The surface this nanobody covered on its target, a primosomal protein from Gammaproteobacteria, was a proline-containing loop and one face of the helix that follows it. That face runs from valines and an isoleucine, through a tyrosine, to a glutamate and a serine.

Target sequence: MPHSHDDEHAQPASPLDNAPEDVKLAVDLIYLLESNEIDPRTALSALAMVKADLERKIAQPTTQEQG

Starting nanobody (VHH): QVQLVESGGGLVQAGDSLRLSCAASGRTGSILAAGWFRQALGKEREFVAVIIWSSGVPYYTDSVKGRFTISRDNAKNTVYLQMNSLKPEDTAVYYCARSDIVRDPDTGEPSQESYWGQGTQVTVSS

Backbone model:
């Protein structure tokens, strides 16, 4: 007799699971900043460093990057 | 104890406008983001729009850009979706969604909690 083992049915999607990957990540980053009460000026400075790092990684010749 | 209540759906003709609203009832926390998703018959639920609560910055899926506008009223904890120039392919159940920052009352430790509305049907006939 089947037990009530219904974990196979679709679970409710989190609001952002179906969002574009960059939207999901942006919301999670904003969560991190706001929940830890990070000063926005400090956060902006740190994000500039992150942006520069990512731009270098995208420009590396060993990766075939196509949007 | 966040209860999302949606309104504004209905049957309209192509080219018409509708405005969806989604309000929280009961106790609310700090809202992180609110958005709209839709699910057409036989299709997966898809992202439509999101608004970042603190800044009001919106993002949209490509198929609705220029036609739909997401906005929020911070005082009422309400998110809106203004849908203009509706097309038959916009026919779907529209779901409000929200993510909140919630803090443990004892420790103050933050977590992200997510909520869905029940959905409201939008039907666009040609």
């Amino acid at each position: 007799m089947p037990h009530s083992h219904d974990d196979e049915h679709a679970q409710p999607a989190s609001p952002l699971d179906n969002a574009p990957e960059d939207v999901k990540l942006a919301v999670d980053l904003i969560y991190l900043l706001e929940s830890n009460e990070i000063d926005p000026r400090t956060a902006l400075s740190a994000l500039a460093m992150v942006k520069a790092d990512l731009e270098r990684k995208i420009a590396q010749p060993t990766t075939q990057e196509q949007g | 104890q966040v209860q999302l209540v949606e309104s504004g759906g209905g049957l309209v003709q192509a080219g018409d406008s509708l405005r969806l609203s989604c309000a929280a009832s009961g106790r609310t926390g700090s809202i992180l983001a609110a958005g709209w998703f839709r699910q057409a018959l036989g299709k997966e639920r898809e992202f439509v729009a999101v608004i970042i609560w603190s800044s009001g910055v919106p993002y949209y899926t490509d198929s609705v850009k220029g036609r739909f506008t997401i906005s929020r009223d911070n005082a009422k904890n309400t998110v809106y979706l203004q849908m203009n120039s509706l097309k038959p392919e916009d026919t779907a159940v529209y779901y409000c969604a929200r993510s909140d920052i919630v803090r443990d009352p004892d420790t103050g430790e933050p977590s992200q909690e997510s909520y869905w509305g029940q959905g409201t049907q939008v039907t666009v006939s040609s």

Numbering is sequential along each chain, with no antibody scheme. At the start, the binder's framework residues met the target loop (Ser14 to Pro20), while its three CDRs covered the helix (Val23 to Ser35). All structures and binding changes here were computed, and none was measured.

## Round 1: p.Gln112Arg

Gln112, in the binder's CDR3, rested against target Tyr31. The p.Gln112Arg variant was predicted to perform on par with the starting design and was not kept. Arginine held the Tyr31 contact and added a salt bridge to target Asp28, whose benefit may have been offset by the cost of stripping water from both charges.

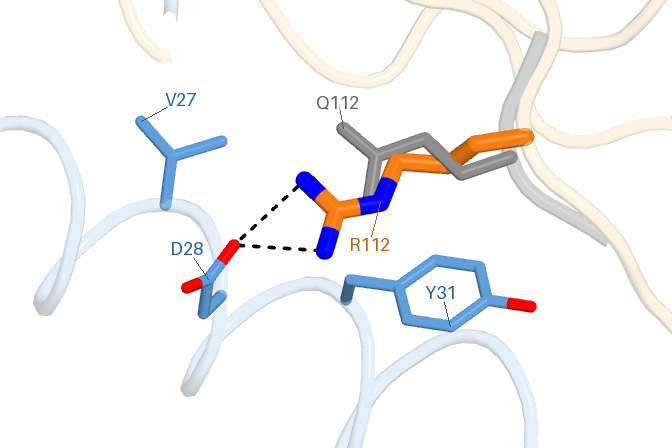
The p.Gln112Arg site, with the old side chain in gray, the new one in orange, and target Val27, Asp28 and Tyr31 in blue. In every panel, a dashed line is a polar contact in that particular model; the text counts only contacts that most of the models share.

## Round 2: p.Ile52Glu

In CDR2, binder Ile52 made a hydrophobic contact with target Ile30. Substituting glutamate left the nanobody a weaker predicted binder, so isoleucine stayed. Glu52 still reached Ile30, but its negative charge lay close to target Glu34, making repulsion a likely cause.

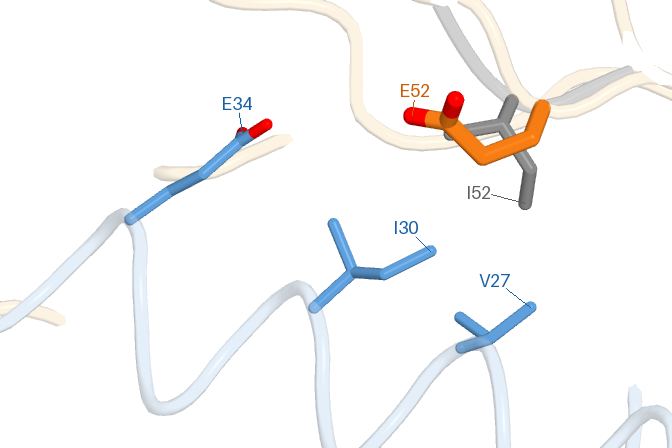
The p.Ile52Glu site with target Val27, Ile30 and Glu34.

## Round 3: p.Ile101Arg

Ile101 of the binder's CDR3 lay across target Tyr31, Glu34 and Ser35. Arginine here disfavored modelled binding and was dropped. It touched Tyr31 and formed a salt bridge with Glu34, but no longer met Ser35. Binder Leu32 also lost target Ile30, and hydrogen bonds from binder Arg45 to target Asn18 and from binder Arg103 to target Ser35 disappeared. The ion pair apparently could not repay the disturbed fit.

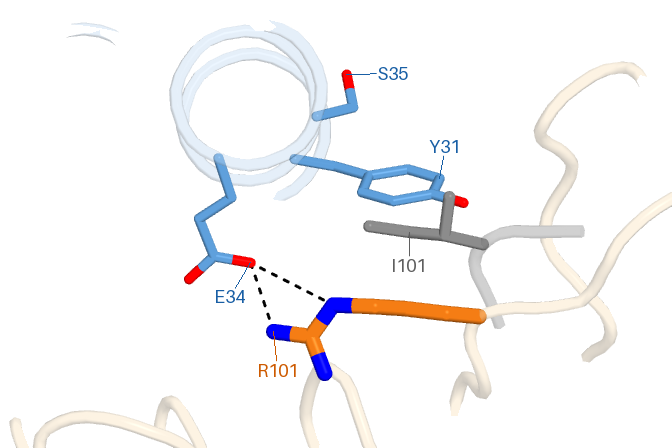
The p.Ile101Arg site with target Tyr31, Glu34 and Ser35.

## Round 4: p.Ile52Pro

Proline replaced binder Ile52, the neighbor of target Ile30. This form was computed to perform on a par with the best design so far and was not adopted. Pro52 preserved the Ile30 contact, suggesting that another compact, nonpolar residue could do the same job.

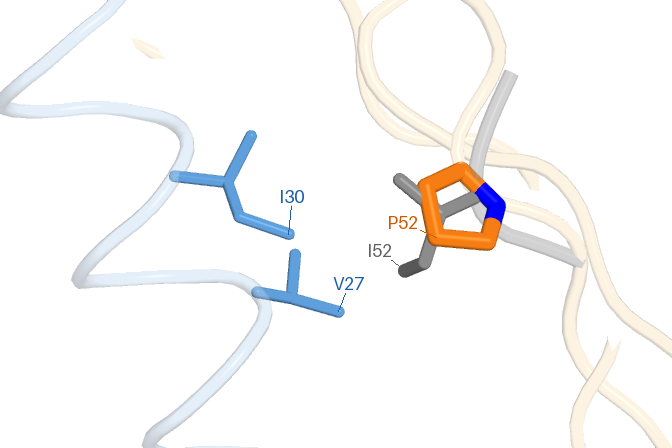
The p.Ile52Pro site with target Val27 and Ile30.

## Round 5: p.Ile101Ser

Binder Ile101, which spanned target Tyr31, Glu34 and Ser35, became serine. The variant was predicted to perform worse than the best design so far and was discarded. Ser101 reached only Tyr31. Elsewhere, binder Ser54 lost its hydrogen bond to target Glu34, and binder Leu32 parted from target Val27, although binder Arg103 gained target Glu37. Serine was probably too small and polar to replace isoleucine's packing.

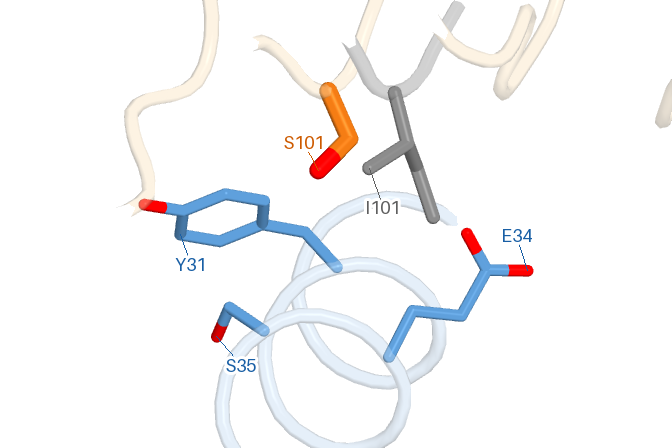
The p.Ile101Ser site with target Tyr31, Glu34 and Ser35.

## Round 6: p.Ser99Ala

Ser99, in the binder's CDR3, only grazed target Leu16. Alanine left the nanobody about as good a predicted binder and was not kept. Ala99 had no consistent target contact, so the position seemed to contribute little with either small residue.

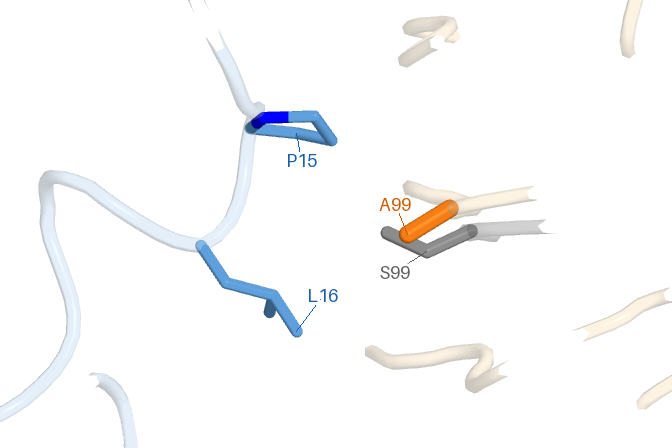
The p.Ser99Ala site with target Pro15 and Leu16.

## Round 7: p.Pro110Thr

Binder Pro110, also in CDR3, sat against target Ser35 and made a backbone hydrogen bond to target Tyr31. Threonine had a neutral influence on modelled binding, and proline stayed. Thr110 kept both interactions and added a hydrogen bond to Tyr31, while the backbone bond between binder Arg45 and target Asn18 was lost. Gain and loss may have cancelled.

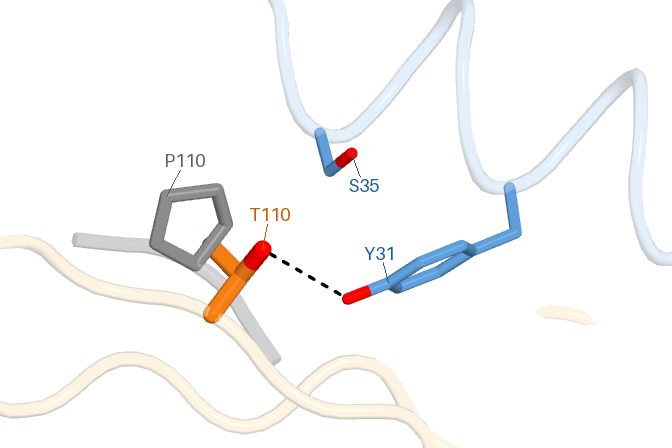
The p.Pro110Thr site with target Tyr31 and Ser35.

## Round 8: p.Ile52Arg

Arginine took the place of binder Ile52, which leaned on target Ile30. This form was predicted to perform far worse than the best design so far and was rejected. The nanobody could not be placed reliably on the target, leaving no contacts to interpret. A long, charged side chain plausibly did not fit where isoleucine and proline had.

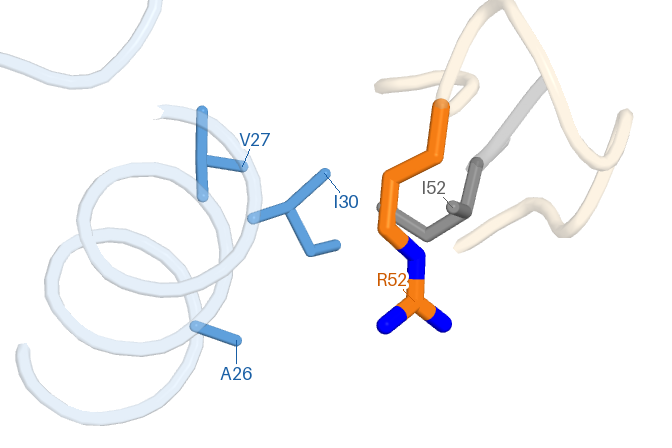
The p.Ile52Arg site with target Ala26, Val27 and Ile30.

## Round 9: p.Val50Met

Val50, in the binder's CDR2, made only glancing contact with target Val23. The methionine variant was computed to perform on par with the best design so far and was set aside. The longer side chain reached target Val27, but restraining a flexible methionine may have used up the benefit.

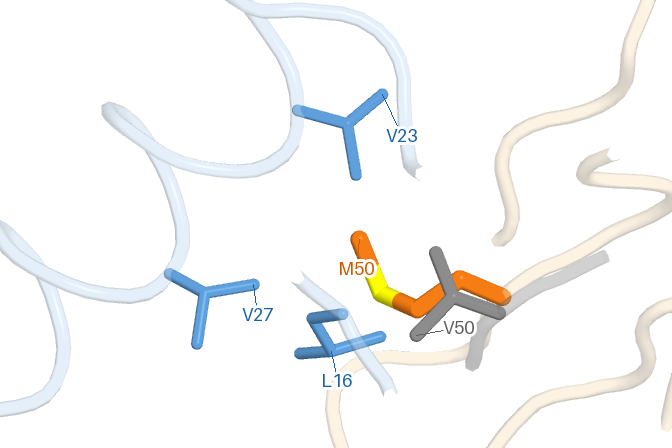
The p.Val50Met site with target Leu16, Val23 and Val27.

## Round 10: p.Leu32Arg

Binder Leu32, in CDR1, nestled among target Val27, Ile30 and Tyr31. Arginine left the nanobody a far weaker predicted binder, so leucine stayed. No dependable binding arrangement emerged. The likely problem was a charge forced against the hydrophobic middle of the helix face.

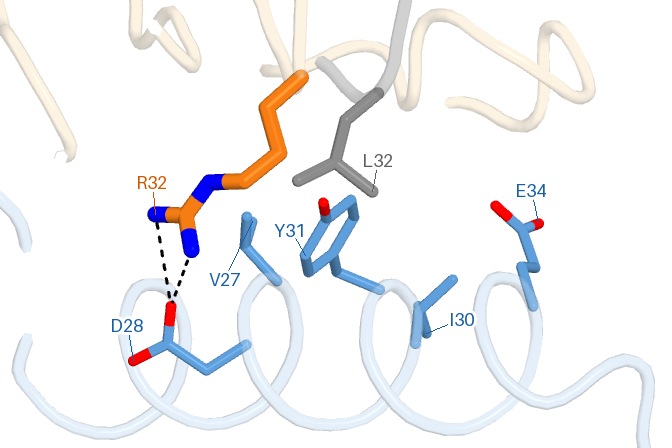
The p.Leu32Arg site with target Val27, Asp28, Ile30, Tyr31 and Glu34.

## Round 11: p.Pro110Tyr

Tyrosine replaced binder Pro110, which touched target Ser35 and bonded through its backbone to target Tyr31. The substitution disfavored modelled binding and was dropped. Tyr110 kept those contacts and hydrogen-bonded to target Glu37, but binder Ser54 and Arg103 lost their hydrogen bonds to target Glu34 and Ser35, respectively. The ring, bulkier than proline or threonine, may have shifted this end of the interface.

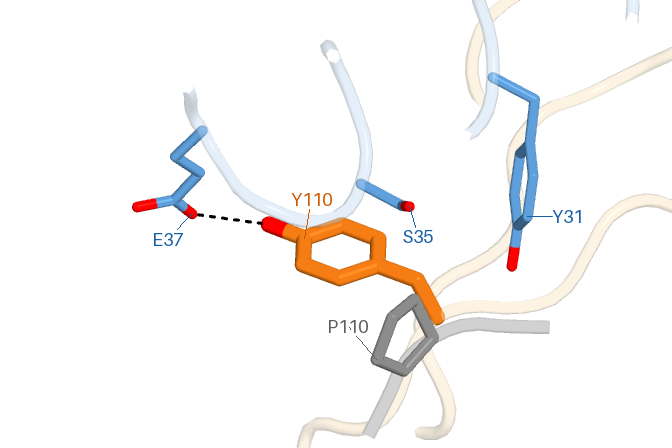
The p.Pro110Tyr site with target Tyr31, Ser35 and Glu37.

## Round 12: p.Ser30Lys

Ser30, in the binder's CDR1, had no lasting contact with the target. The p.Ser30Lys form was predicted to perform better than the best design so far and was carried forward. Lys30 formed a salt bridge with target Glu34, probably helping because it added a complementary charge without replacing a packing residue. Binder Tyr59 loosened from target Val23, and binder Phe37 gained target Leu16, as it had in several variants that brought no improvement.

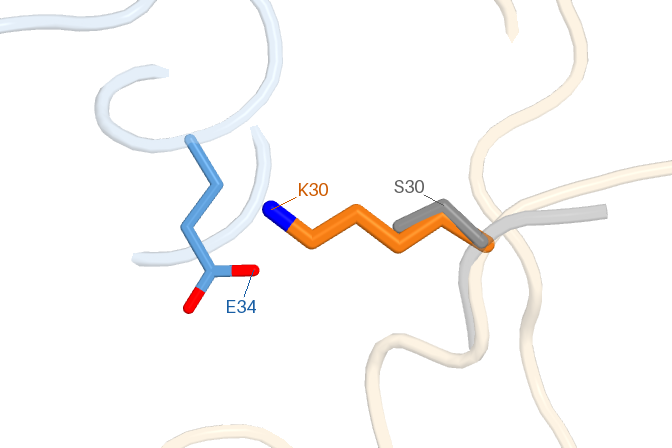
The p.Ser30Lys site with target Glu34.

## Round 13: p.Ser114Tyr

In the Lys30 design, binder Ser114 of CDR3 touched target Ser14 and Pro15 and hydrogen-bonded to Ser14. The tyrosine variant was computed to perform on par with that design and was not kept. Tyr114 contacted both residues without the hydrogen bond, perhaps an even trade of polar bonding for ring packing.

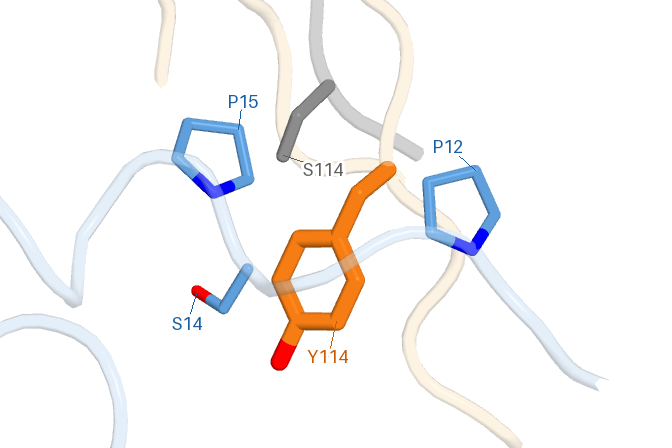
The p.Ser114Tyr site with target Pro12, Ser14 and Pro15.

## Round 14: p.Ala33Tyr

Binder Ala33, in CDR1, touched target Val27. Tyrosine left the nanobody a stronger predicted binder and was carried forward alongside Lys30. Tyr33 kept Val27 and extended to target Pro15 and Leu16, while binder Phe47 also gained Leu16. Binder Leu32 lost Val27, and binder Phe37 lost target Asn18 and Ala19. The ring likely filled space between the target's loop and helix, outweighing those losses.

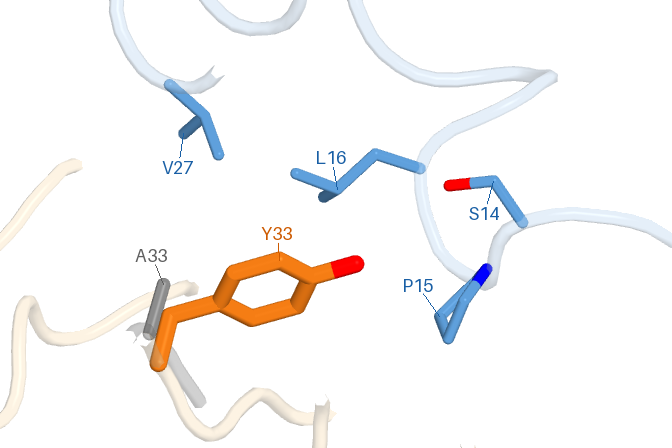
The p.Ala33Tyr site with target Ser14, Pro15, Leu16 and Val27.

## Round 15: p.Tyr33Arg

Binder Tyr33, now bridging target Pro15, Leu16 and Val27, became arginine. This strongly disfavored modelled binding, and tyrosine was retained. The complex was too uncertain to read contacts from. Size alone apparently did not suffice, since these nonpolar neighbors offered little to stabilize a charge.

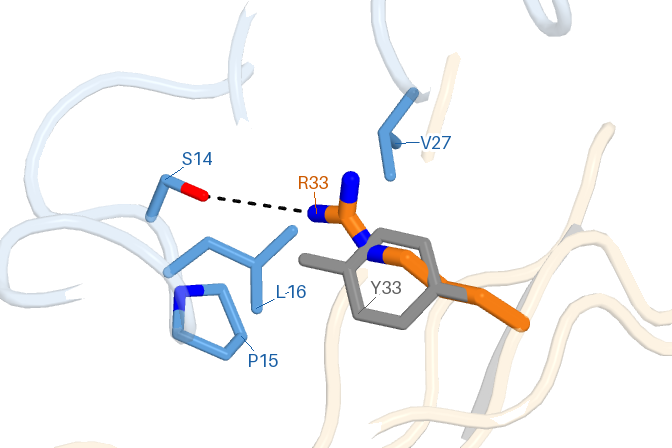
The p.Tyr33Arg site with target Ser14, Pro15, Leu16 and Val27.

## Round 16: p.Tyr59Val

By this stage, Tyr59 in the binder's CDR2 merely brushed target Val23. Valine left the nanobody an equally good predicted binder and was not adopted. Val59 settled against Val23, but this contact seemed to carry little weight.

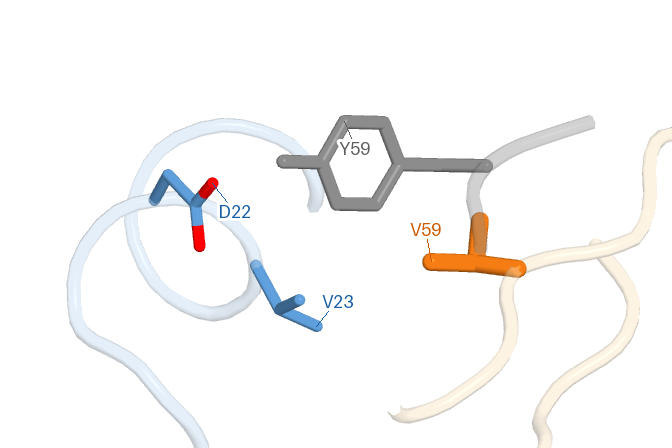
The p.Tyr59Val site with target Asp22 and Val23.

## Round 17: p.Leu32Phe

Binder Leu32 now rested on target Ile30 and Tyr31. Phenylalanine had a neutral influence on computed binding, so leucine stayed. The ring kept both contacts and added target Val27 and Glu34. Leucine may already have supplied most of the useful hydrophobic burial.

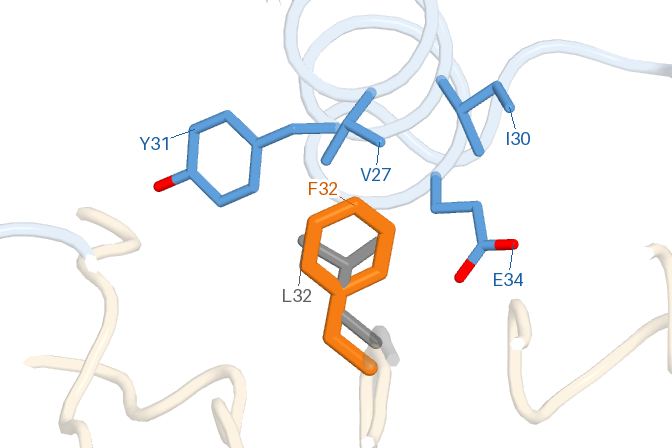
The p.Leu32Phe site with target Val27, Ile30, Tyr31 and Glu34.

## Round 18: p.Gln112Lys

Lysine replaced binder Gln112, which still lay against target Tyr31. This form was predicted to perform on a par with the best design so far and was not kept. Like arginine earlier, Lys112 retained Tyr31 and paired with target Asp28, again suggesting little net value in that salt bridge.

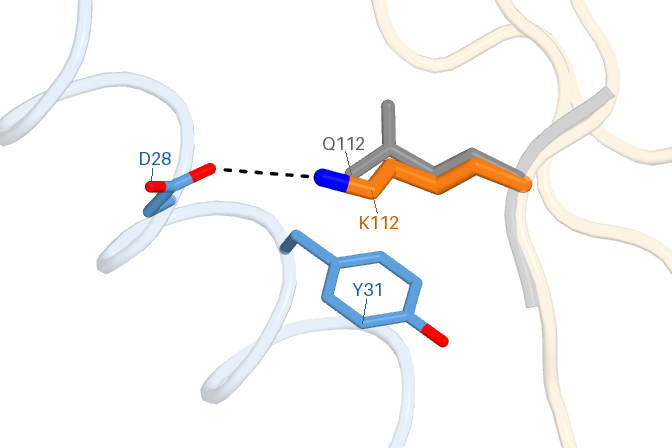
The p.Gln112Lys site with target Asp28 and Tyr31.

## The resulting design

The best design overall carried p.Ser30Lys + p.Ala33Tyr. It was predicted to bind far better than the start, with moderate confidence in the modelled interface.

Final nanobody: QVQLVESGGGLVQAGDSLRLSCAASGRTGKILYAGWFRQALGKEREFVAVIIWSSGVPYYTDSVKGRFTISRDNAKNTVYLQMNSLKPEDTAVYYCARSDIVRDPDTGEPSQESYWGQGTQVTVSS

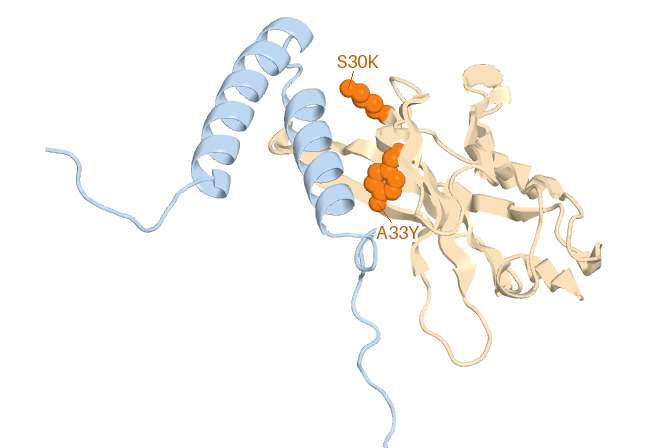
The whole final complex, with the target in pale blue, the binder in pale orange, and the side chains from p.Ser30Lys + p.Ala33Tyr as orange spheres.

The predictions favored a binder that covered both loop and helix with largely nonpolar side chains. On the binder, that meant tyrosine at 33 to span the two, leucine or phenylalanine at 32, compact isoleucine or proline at 52, and isoleucine at 101. Binder Phe37, Phe47, Ala97 and Trp116 lined the target loop, though none was varied. Hydrogen bonds ran from binder Ser54 to target Glu34, from binder Arg103 to the backbone of target Ser35, and from the binder's backbone at 110 and 111 to target Tyr31.

Added charge was favored only as lysine at binder position 30, near target Glu34. Its salt bridge was not among the final model's steady contacts, so that explanation remained tentative. The predictions argued against arginine at binder positions 32, 33, 52 and 101, glutamate at 52, serine at 101 and tyrosine at 110. A new salt bridge or hydrogen bond was not enough by itself, especially when it came at the expense of existing packing.